User: The target is a predicted Cro/CI family transcriptional regulator from Desulfobacteraceae, possibly just one domain of it.

Target sequence: MQDMDDFIIEQLKENPGLIPDLLRDTLQDLNSEDDNFKSLMKTIFYITKSKDGGVSELARKTGLTRQSLYRMFKKGNPTLKTLVSILNGLGVRLEIKAIHG

Starting antibody Fv: VH: EVQLQESGPSLVKPSQTLSLTCSVTGDSISAEYVSWIRKFPGNKLEYMGYIDYDGSTYYHPSLKSRISITRDTSKNQHYLQLSSVTTEDTATYYCANSRLYYWGEGTLVTVSA VL: DIVLTQSPATLSVTPGDSVSLSCRASQSIYFVLHWYQQKSHESPRLLIKYLPLLRSGIPSRFSGSGSGTDFTLSINSVETEDFGMYFCQQSLPLPYTFGGGTKLEIK

Backbone model:
Amino acid sequence: MQDMDDFIIEQLKENPGLIPDLLRDTLQDLNSEDDNFKSLMKTIFYITKSKDGGVSELARKTGLTRQSLYRMFKKGNPTLKTLVSILNGLGVRLEIKAIHG
Amino acid sequence: EVQLQESGPSLVKPSQTLSLTCSVTGDSISAEYVSWIRKFPGNKLEYMGYIDYDGSTYYHPSLKSRISITRDTSKNQHYLQLSSVTTEDTATYYCANSRLYYWGEGTLVTVSA
Amino acid sequence: DIVLTQSPATLSVTPGDSVSLSCRASQSIYFVLHWYQQKSHESPRLLIKYLPLLRSGIPSRFSGSGSGTDFTLSINSVETEDFGMYFCQQSLPLPYTFGGGTKLEIK
């Protein structure tokens, strides 16, 4: 396990208030290019590992196998339905804000 | 794709108010809040503040008494005002989107008598 | 305010060299550190967010590492287009702050 990954996971365990901004930033970086999904999947991996029960608990909450989740973390481009399910399993939800208040 | 462009006078006299406009085009979600950053001679960058989509502002404490950041959502324009300028306010001024992902080209403002 | 100290101030290299640029924070910023490139007559360009997360379209020869207070931007096999200024930036607390920059120049 890499020292940097362990550090990030530990910081998220100790500081869960970082999670919404981290997700928001990686979601806002998305465009038409597949590389953006690598950073988002890595972000979701870090957050999953920072939660009690880790990948096993996320698998239980989403109905996905551990194997499917790890495959997704490395190379996945989840459907919107899958992404919403994963975010809900991690205790966050998408929120729509109007561009003009 | 978001494009930002700063505009305003390039020369301002001491004690006057520096006023700049940031015009935003493209993906308006990415520009839902705008930050102002300036770069001094010598490559020192300073985060000045932002205005959020709901009109909430943040100002750097050292500028709080002199700075105003506003917007006109109907024109997709954001405004920076910095009052009582001195030669120490000479810098290149940038506007940028919410996560500093997209930056304008920057505009040099010289404060000189 | 959190002070970010970048070193060295100038790094002279030949294309093909691999380099590391340092950014040190005056207190822990966890992993909330970002890297920008600024070439002459251009605006800053975001390269990396949140320590290791590469922006879409940035070449994989760029990478970020570090922990807490000590951060490194690595460029594996510098290309001629990579010369310019590099800044680190933190966004943990307001005000956000930037490092003083490292100039990467041709030897």

Expert: Every structure described here, and every gain, loss or lack of change, is computed rather than measured.

User: Numbering each chain sequentially, with H: for heavy, L: for light and no prefix for the target, what does L:L51S do?

Expert: It is predicted to be highly damaging. L:L51, in CDR-L2, rests against M4 and I8 on a target helix, and with serine there is no reliable bound model. A small polar side chain probably cannot cover these hydrophobic residues.

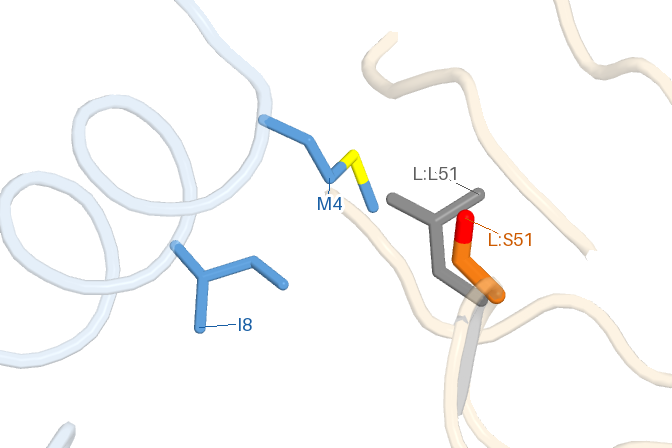
L:L51S beside target M4 and I8, with the old side chain gray, the new one orange and target residues blue. Here and below, any dashes link polar atoms that lie close in one sampled model; the text counts only contacts that most of the models share.

User: What about L:F31V, in CDR-L1?

Expert: Predicted affinity is far lower. The phenylalanine ring lies against I8, Q11, L12, L18 and L22, a mostly hydrophobic patch. The valine variant has no dependable pose, which suggests that a short side chain leaves too much of the patch unfilled.

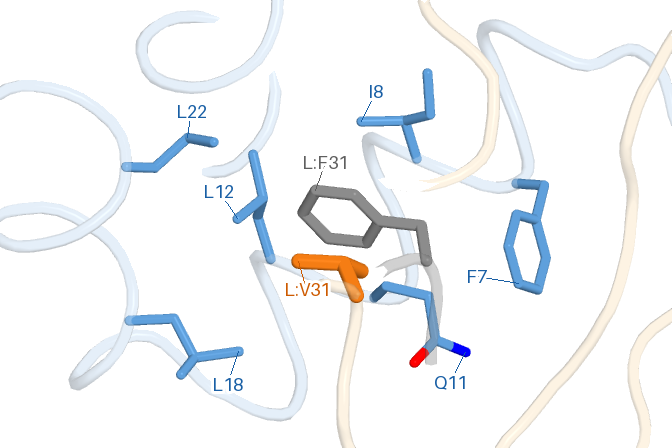
L:F31V with target F7, I8, Q11, L12, L18 and L22.

User: And leucine at that position, L:F31L?

Expert: This is also predicted to be strongly deleterious, and the complex cannot be modelled with confidence. Leucine is longer than valine and also hydrophobic, so the patch seems to need the size or flat shape of the ring.

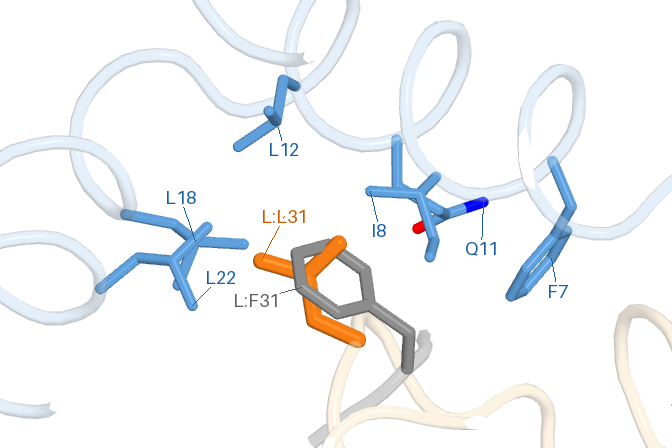
L:F31L shown among target F7, I8, Q11, L12, L18 and L22.

User: How does L:L51K fare?

Expert: The modelled interaction gets much weaker, with no trustworthy pose. Lysine has the length to reach M4 and I8, but brings a charge to a nonpolar surface. Together with the serine result, this points to a preference for a hydrophobic residue. The starting design is still the best design so far.

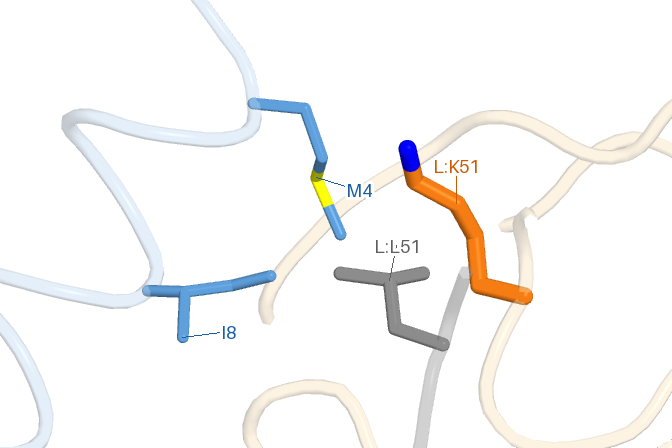
L:L51K next to target M4 and I8.

User: What happens with L:Y50S, in CDR-L2?

Expert: Predicted binding is reduced. The tyrosine both packs against L22 and D25 and hydrogen-bonds to D25. Serine has a hydroxyl too, but is apparently too short to keep any lasting contact. Elsewhere, H:R99 gains a salt bridge to D29, while L:Y30 loses its contact with Q11 and L:L54 its backbone hydrogen bond to S39.

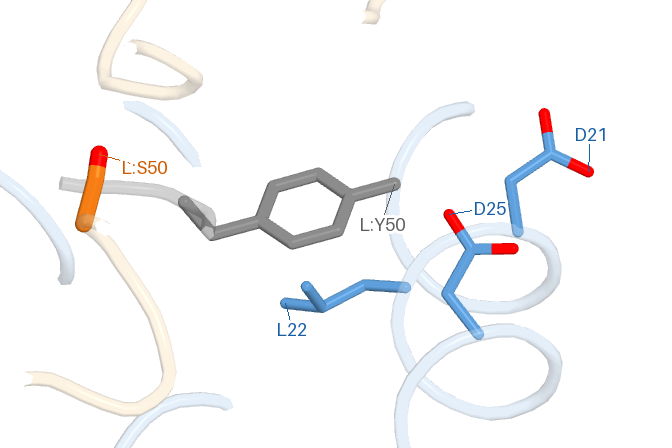
L:Y50S with target D21, L22 and D25.

User: How does L:Y50L compare with the tyrosine?

Expert: It is predicted to be damaging. Leucine keeps the packing on L22 but neither contacts nor hydrogen-bonds to D25, and L:P52 comes away from I8. Tyrosine likely suits this spot because it serves a hydrophobic residue and an acidic one at once.

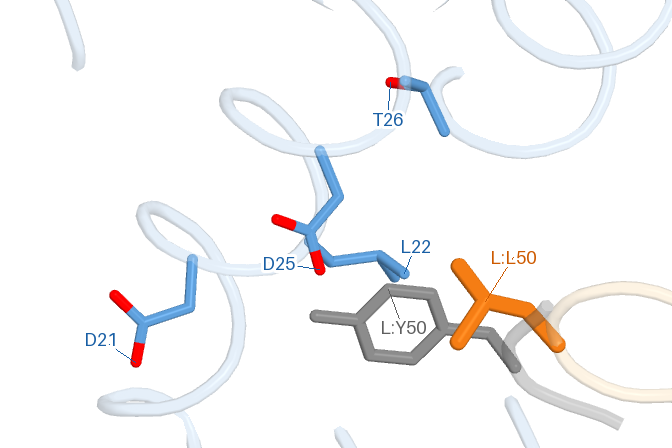
L:Y50L alongside target D21, L22, D25 and T26.

User: In CDR-H3, what is the effect of H:Y101F?

Expert: Predicted affinity is higher, and this becomes the best design so far. The tyrosine leans on D29, whereas phenylalanine lies against both D25 and D29. H:R99 also gains a salt bridge to D21, L:S56 forms a backbone hydrogen bond to D29, and H:S30 replaces H:T73 against H100. The hydroxyl has no hydrogen bond to the target to give up, and removing it may let the ring settle more closely along the helix.

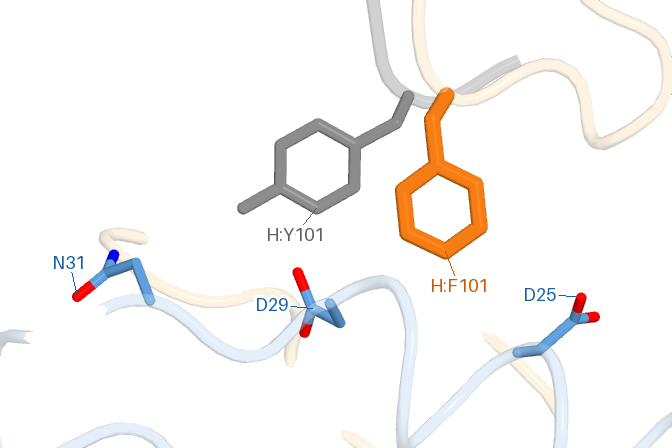
H:Y101F with target D25, D29 and N31.

User: With H:Y101F in place, what does H:S30N do?

Expert: It is predicted to be neutral and is not kept. This CDR-H1 serine touches I99 and H100 near the target's C-terminus. Asparagine makes no persistent contact, and the hydrogen bond from L:S56 to D29 disappears too, so these interactions seem to contribute little.

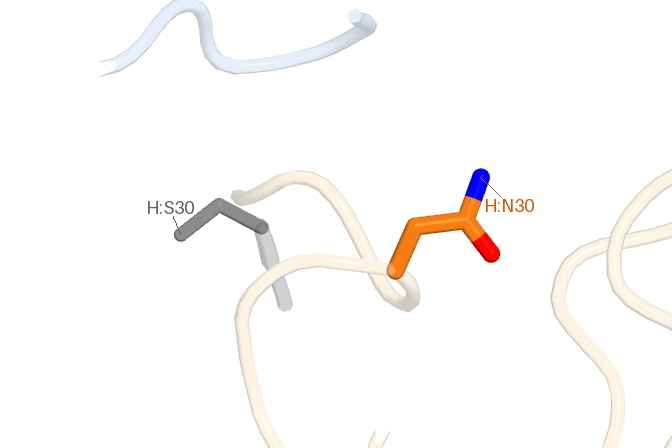
H:S30N, with the old binder superimposed on the new pose and no target residue near enough to draw.

User: And L:L54Y, in CDR-L2?

Expert: The modelled interaction gets weaker. The leucine makes a backbone hydrogen bond to S39, while tyrosine packs against T26 and S39 and hydrogen-bonds to T26. The pose moves, however: H:R99 trades its salt bridge with D21 for one with D29, and H:S30 leaves H100. The larger ring may win its contacts at the expense of the overall fit.

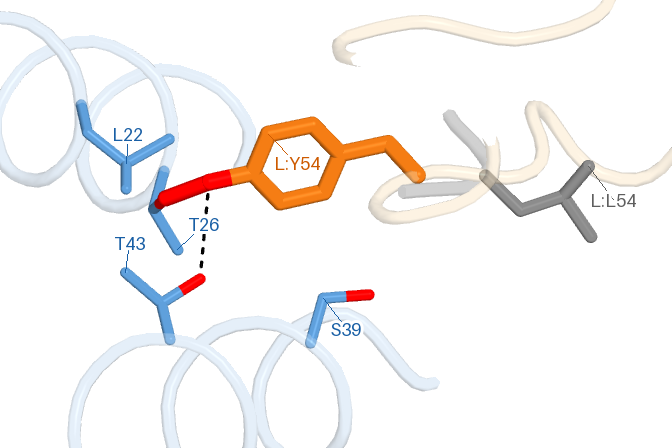
L:L54Y near target L22, T26, S39 and T43.

User: What does L:Y50S do now that the design carries H:Y101F?

Expert: Here it is predicted to be severely deleterious. The tyrosine's hold on L22 and D25 is removed, and no convincing pose remains. Although H:F101 also touches D25, it does not appear able to compensate.

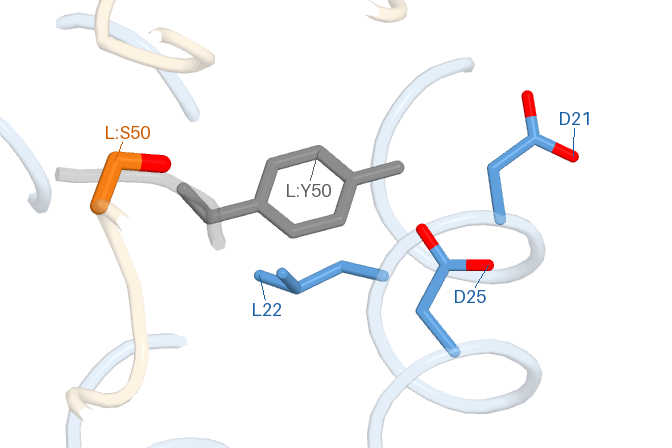
L:Y50S in the H:Y101F design, with target D21, L22 and D25.

User: How about L:Y50K?

Expert: Predicted binding is greatly reduced. Lysine still packs against L22 and replaces the hydrogen bond to D25 with a salt bridge. Yet the binder shifts, with H:R99 again moving from D21 to D29 and H:S30 losing H100. Complementary charge is not enough, perhaps because a flexible chain cannot brace the interface as a rigid ring does.

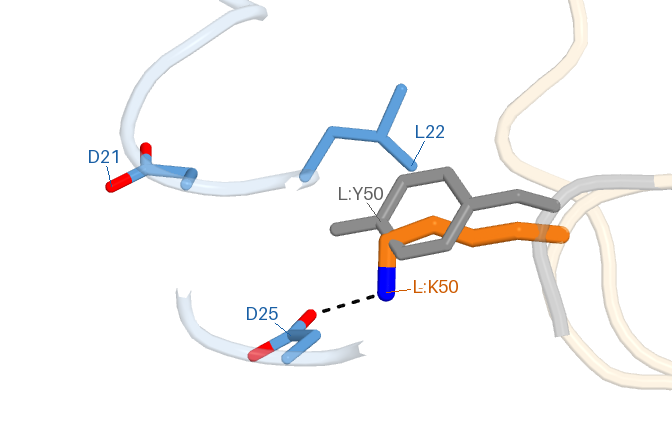
L:Y50K beside target D21, L22 and D25.

User: What comes of L:P52V, in the same loop?

Expert: The substitution is predicted to be beneficial, and joins H:Y101F in the best design so far. Valine keeps the proline's contacts with M4 and I8 and also reaches Y46, plausibly filling this hydrophobic area better. L:Y30 gains a hydrogen bond to N15 and packing on L18, and H:I29 meets I99. There are losses too: L:L51 withdraws from M4 and I8, and H:S30 from H100.

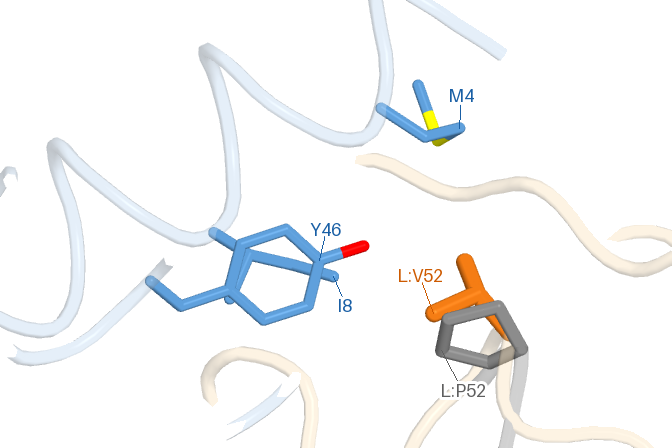
L:P52V with target M4, I8 and Y46.

User: On that design, what about L:Y50E?

Expert: Predicted affinity drops sharply. The tyrosine's contacts with L22 and D25 give way to a complex with no reliable pose. Besides lacking the ring, glutamate would put a negative charge beside D25, where repulsion is likely.

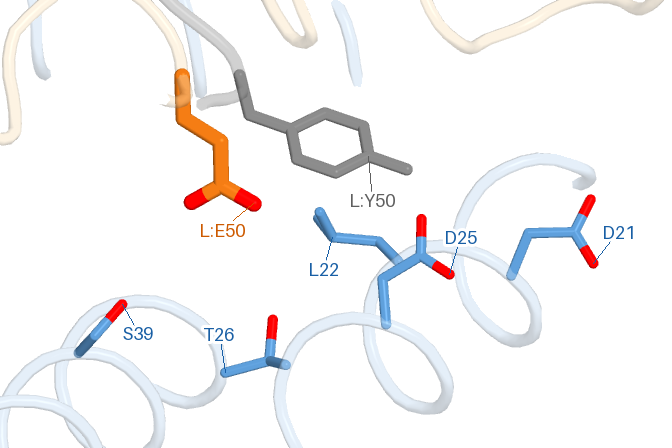
L:Y50E among target D21, L22, D25, T26 and S39.

User: What does H:Y102N do, in CDR-H3?

Expert: Predicted binding is essentially unchanged, and the tyrosine stays. It only grazes D29, and asparagine makes no lasting contact. Unlike the ring at L:Y50, this one seems to carry little of the interface.

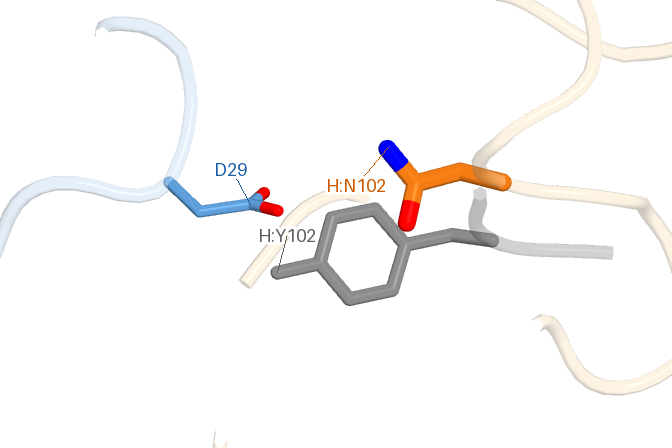
H:Y102N next to target D29.

User: How does L:F31V behave alongside H:Y101F and L:P52V?

Expert: It is again predicted to be very damaging, though this time there is a pose to examine. Valine touches F7, I8 and Q11, but misses L12, L18 and L22, which phenylalanine reaches. L:L51 returns to M4 and I8 without making up the difference. This supports the idea that the position needs to span the whole patch.

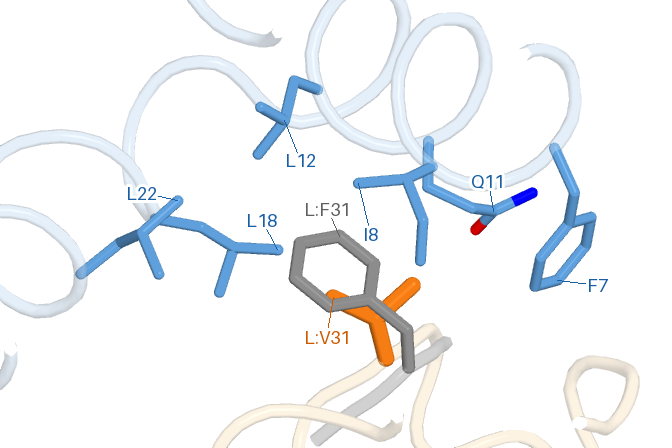
L:F31V in the design carrying H:Y101F and L:P52V, with target F7, I8, Q11, L12, L18 and L22.

User: And H:S28R, in CDR-H1?

Expert: This is predicted to be tolerated, with no clear gain, so it is not carried forward. Serine and arginine alike only brush I99. The added positive charge finds no acidic partner, consistent with a position at the margin of the interface.

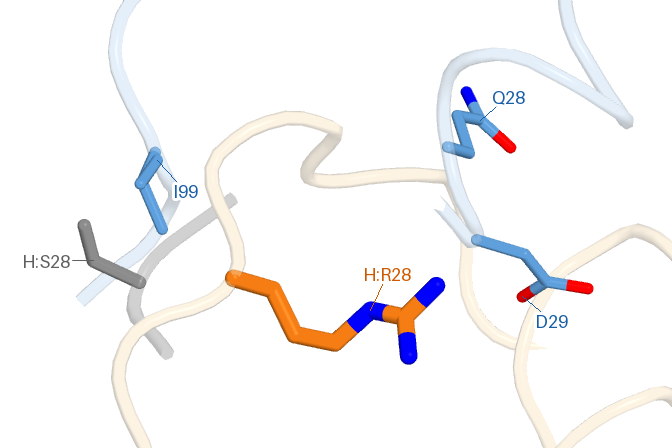
H:S28R with target Q28, D29 and I99, the old binder superimposed on the new pose.

User: What is the result of L:L33I, in CDR-L1?

Expert: It is predicted to be advantageous and enters the best design so far. Neither leucine nor isoleucine is in steady contact with the target, so direct contacts do not explain the gain. In this variant, framework residue L:K49 forms a salt bridge with D25 and L:L51 packs on I8 again. Isoleucine may subtly reposition the neighbouring loops.

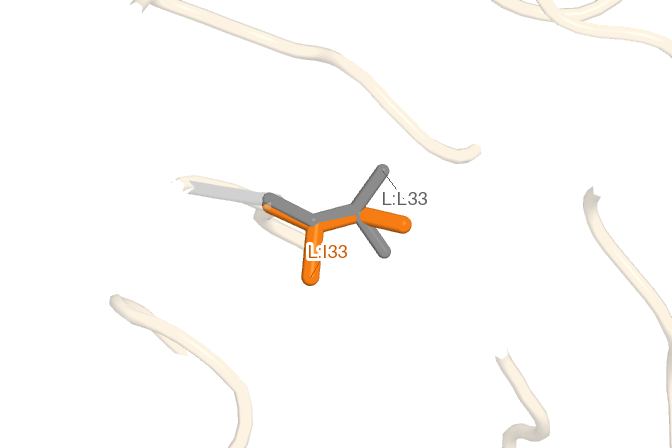
L:L33I, with no target residue close enough to be shown.

User: With L:L33I included, what does H:S30N do?

Expert: The modelled interaction stays about the same, and serine is retained. It has no stable target contact in this design, and asparagine only skims target N31 and S32. H:E1 comes near the like-charged E33 and L:K49 loses its salt bridge to D25, with little net effect. That bridge alone may therefore not account for the predicted benefit of L:L33I.

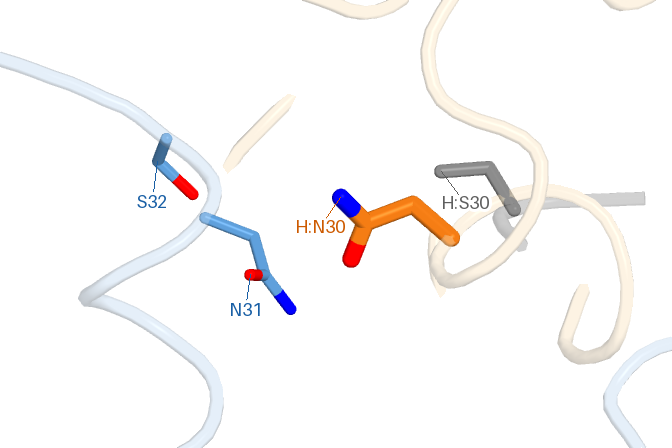
H:S30N near target N31 and S32.

User: Which design is best overall?

Expert: The one combining H:Y101F, L:P52V and L:L33I. Its predicted binding is greatly improved over the start, and its interface is modelled with confidence.

Final sequence: VH: EVQLQESGPSLVKPSQTLSLTCSVTGDSISAEYVSWIRKFPGNKLEYMGYIDYDGSTYYHPSLKSRISITRDTSKNQHYLQLSSVTTEDTATYYCANSRLFYWGEGTLVTVSA VL: DIVLTQSPATLSVTPGDSVSLSCRASQSIYFVIHWYQQKSHESPRLLIKYLVLLRSGIPSRFSGSGSGTDFTLSINSVETEDFGMYFCQQSLPLPYTFGGGTKLEIK

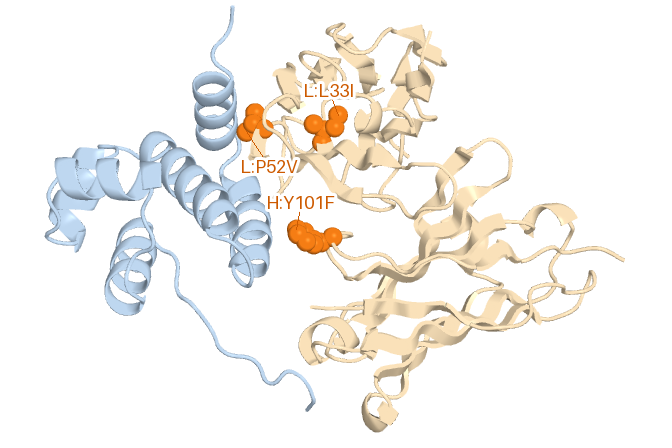
The whole final complex, with the target pale blue, the binder pale orange and side chains that differ from the start as orange spheres.

User: What does this target want from a binder?

Expert: The predictions favor hydrophobic coverage of its N-terminal helices, mainly by the light chain. L:F31 supplies a large aromatic ring across I8, Q11, L12, L18 and L22. L:Y50 supplies a ring against L22 and a hydrogen bond to D25, and none of the replacements tried matches it. Beside them, the models favor nonpolar side chains: leucine at L:51 against F7 and I8, and valine at L:52 against M4, I8 and Y46.

Along the acidic stretch, phenylalanine is preferred to tyrosine at H:101, next to D29. H:R99 and L:K49 provide salt bridges to D25, with L:K49 also reaching D29, though neither is tested by substitution. Isoleucine at L:33 appears to help indirectly, while H:28, H:30 and H:102 tolerate the changes tried.

The predictions argue against shrinking L:F31 or L:Y50, putting either charge at L:50, making L:51 polar or charged, or enlarging L:54 to tyrosine. A new salt bridge or hydrogen bond is not expected to pay off if it disturbs the overall fit.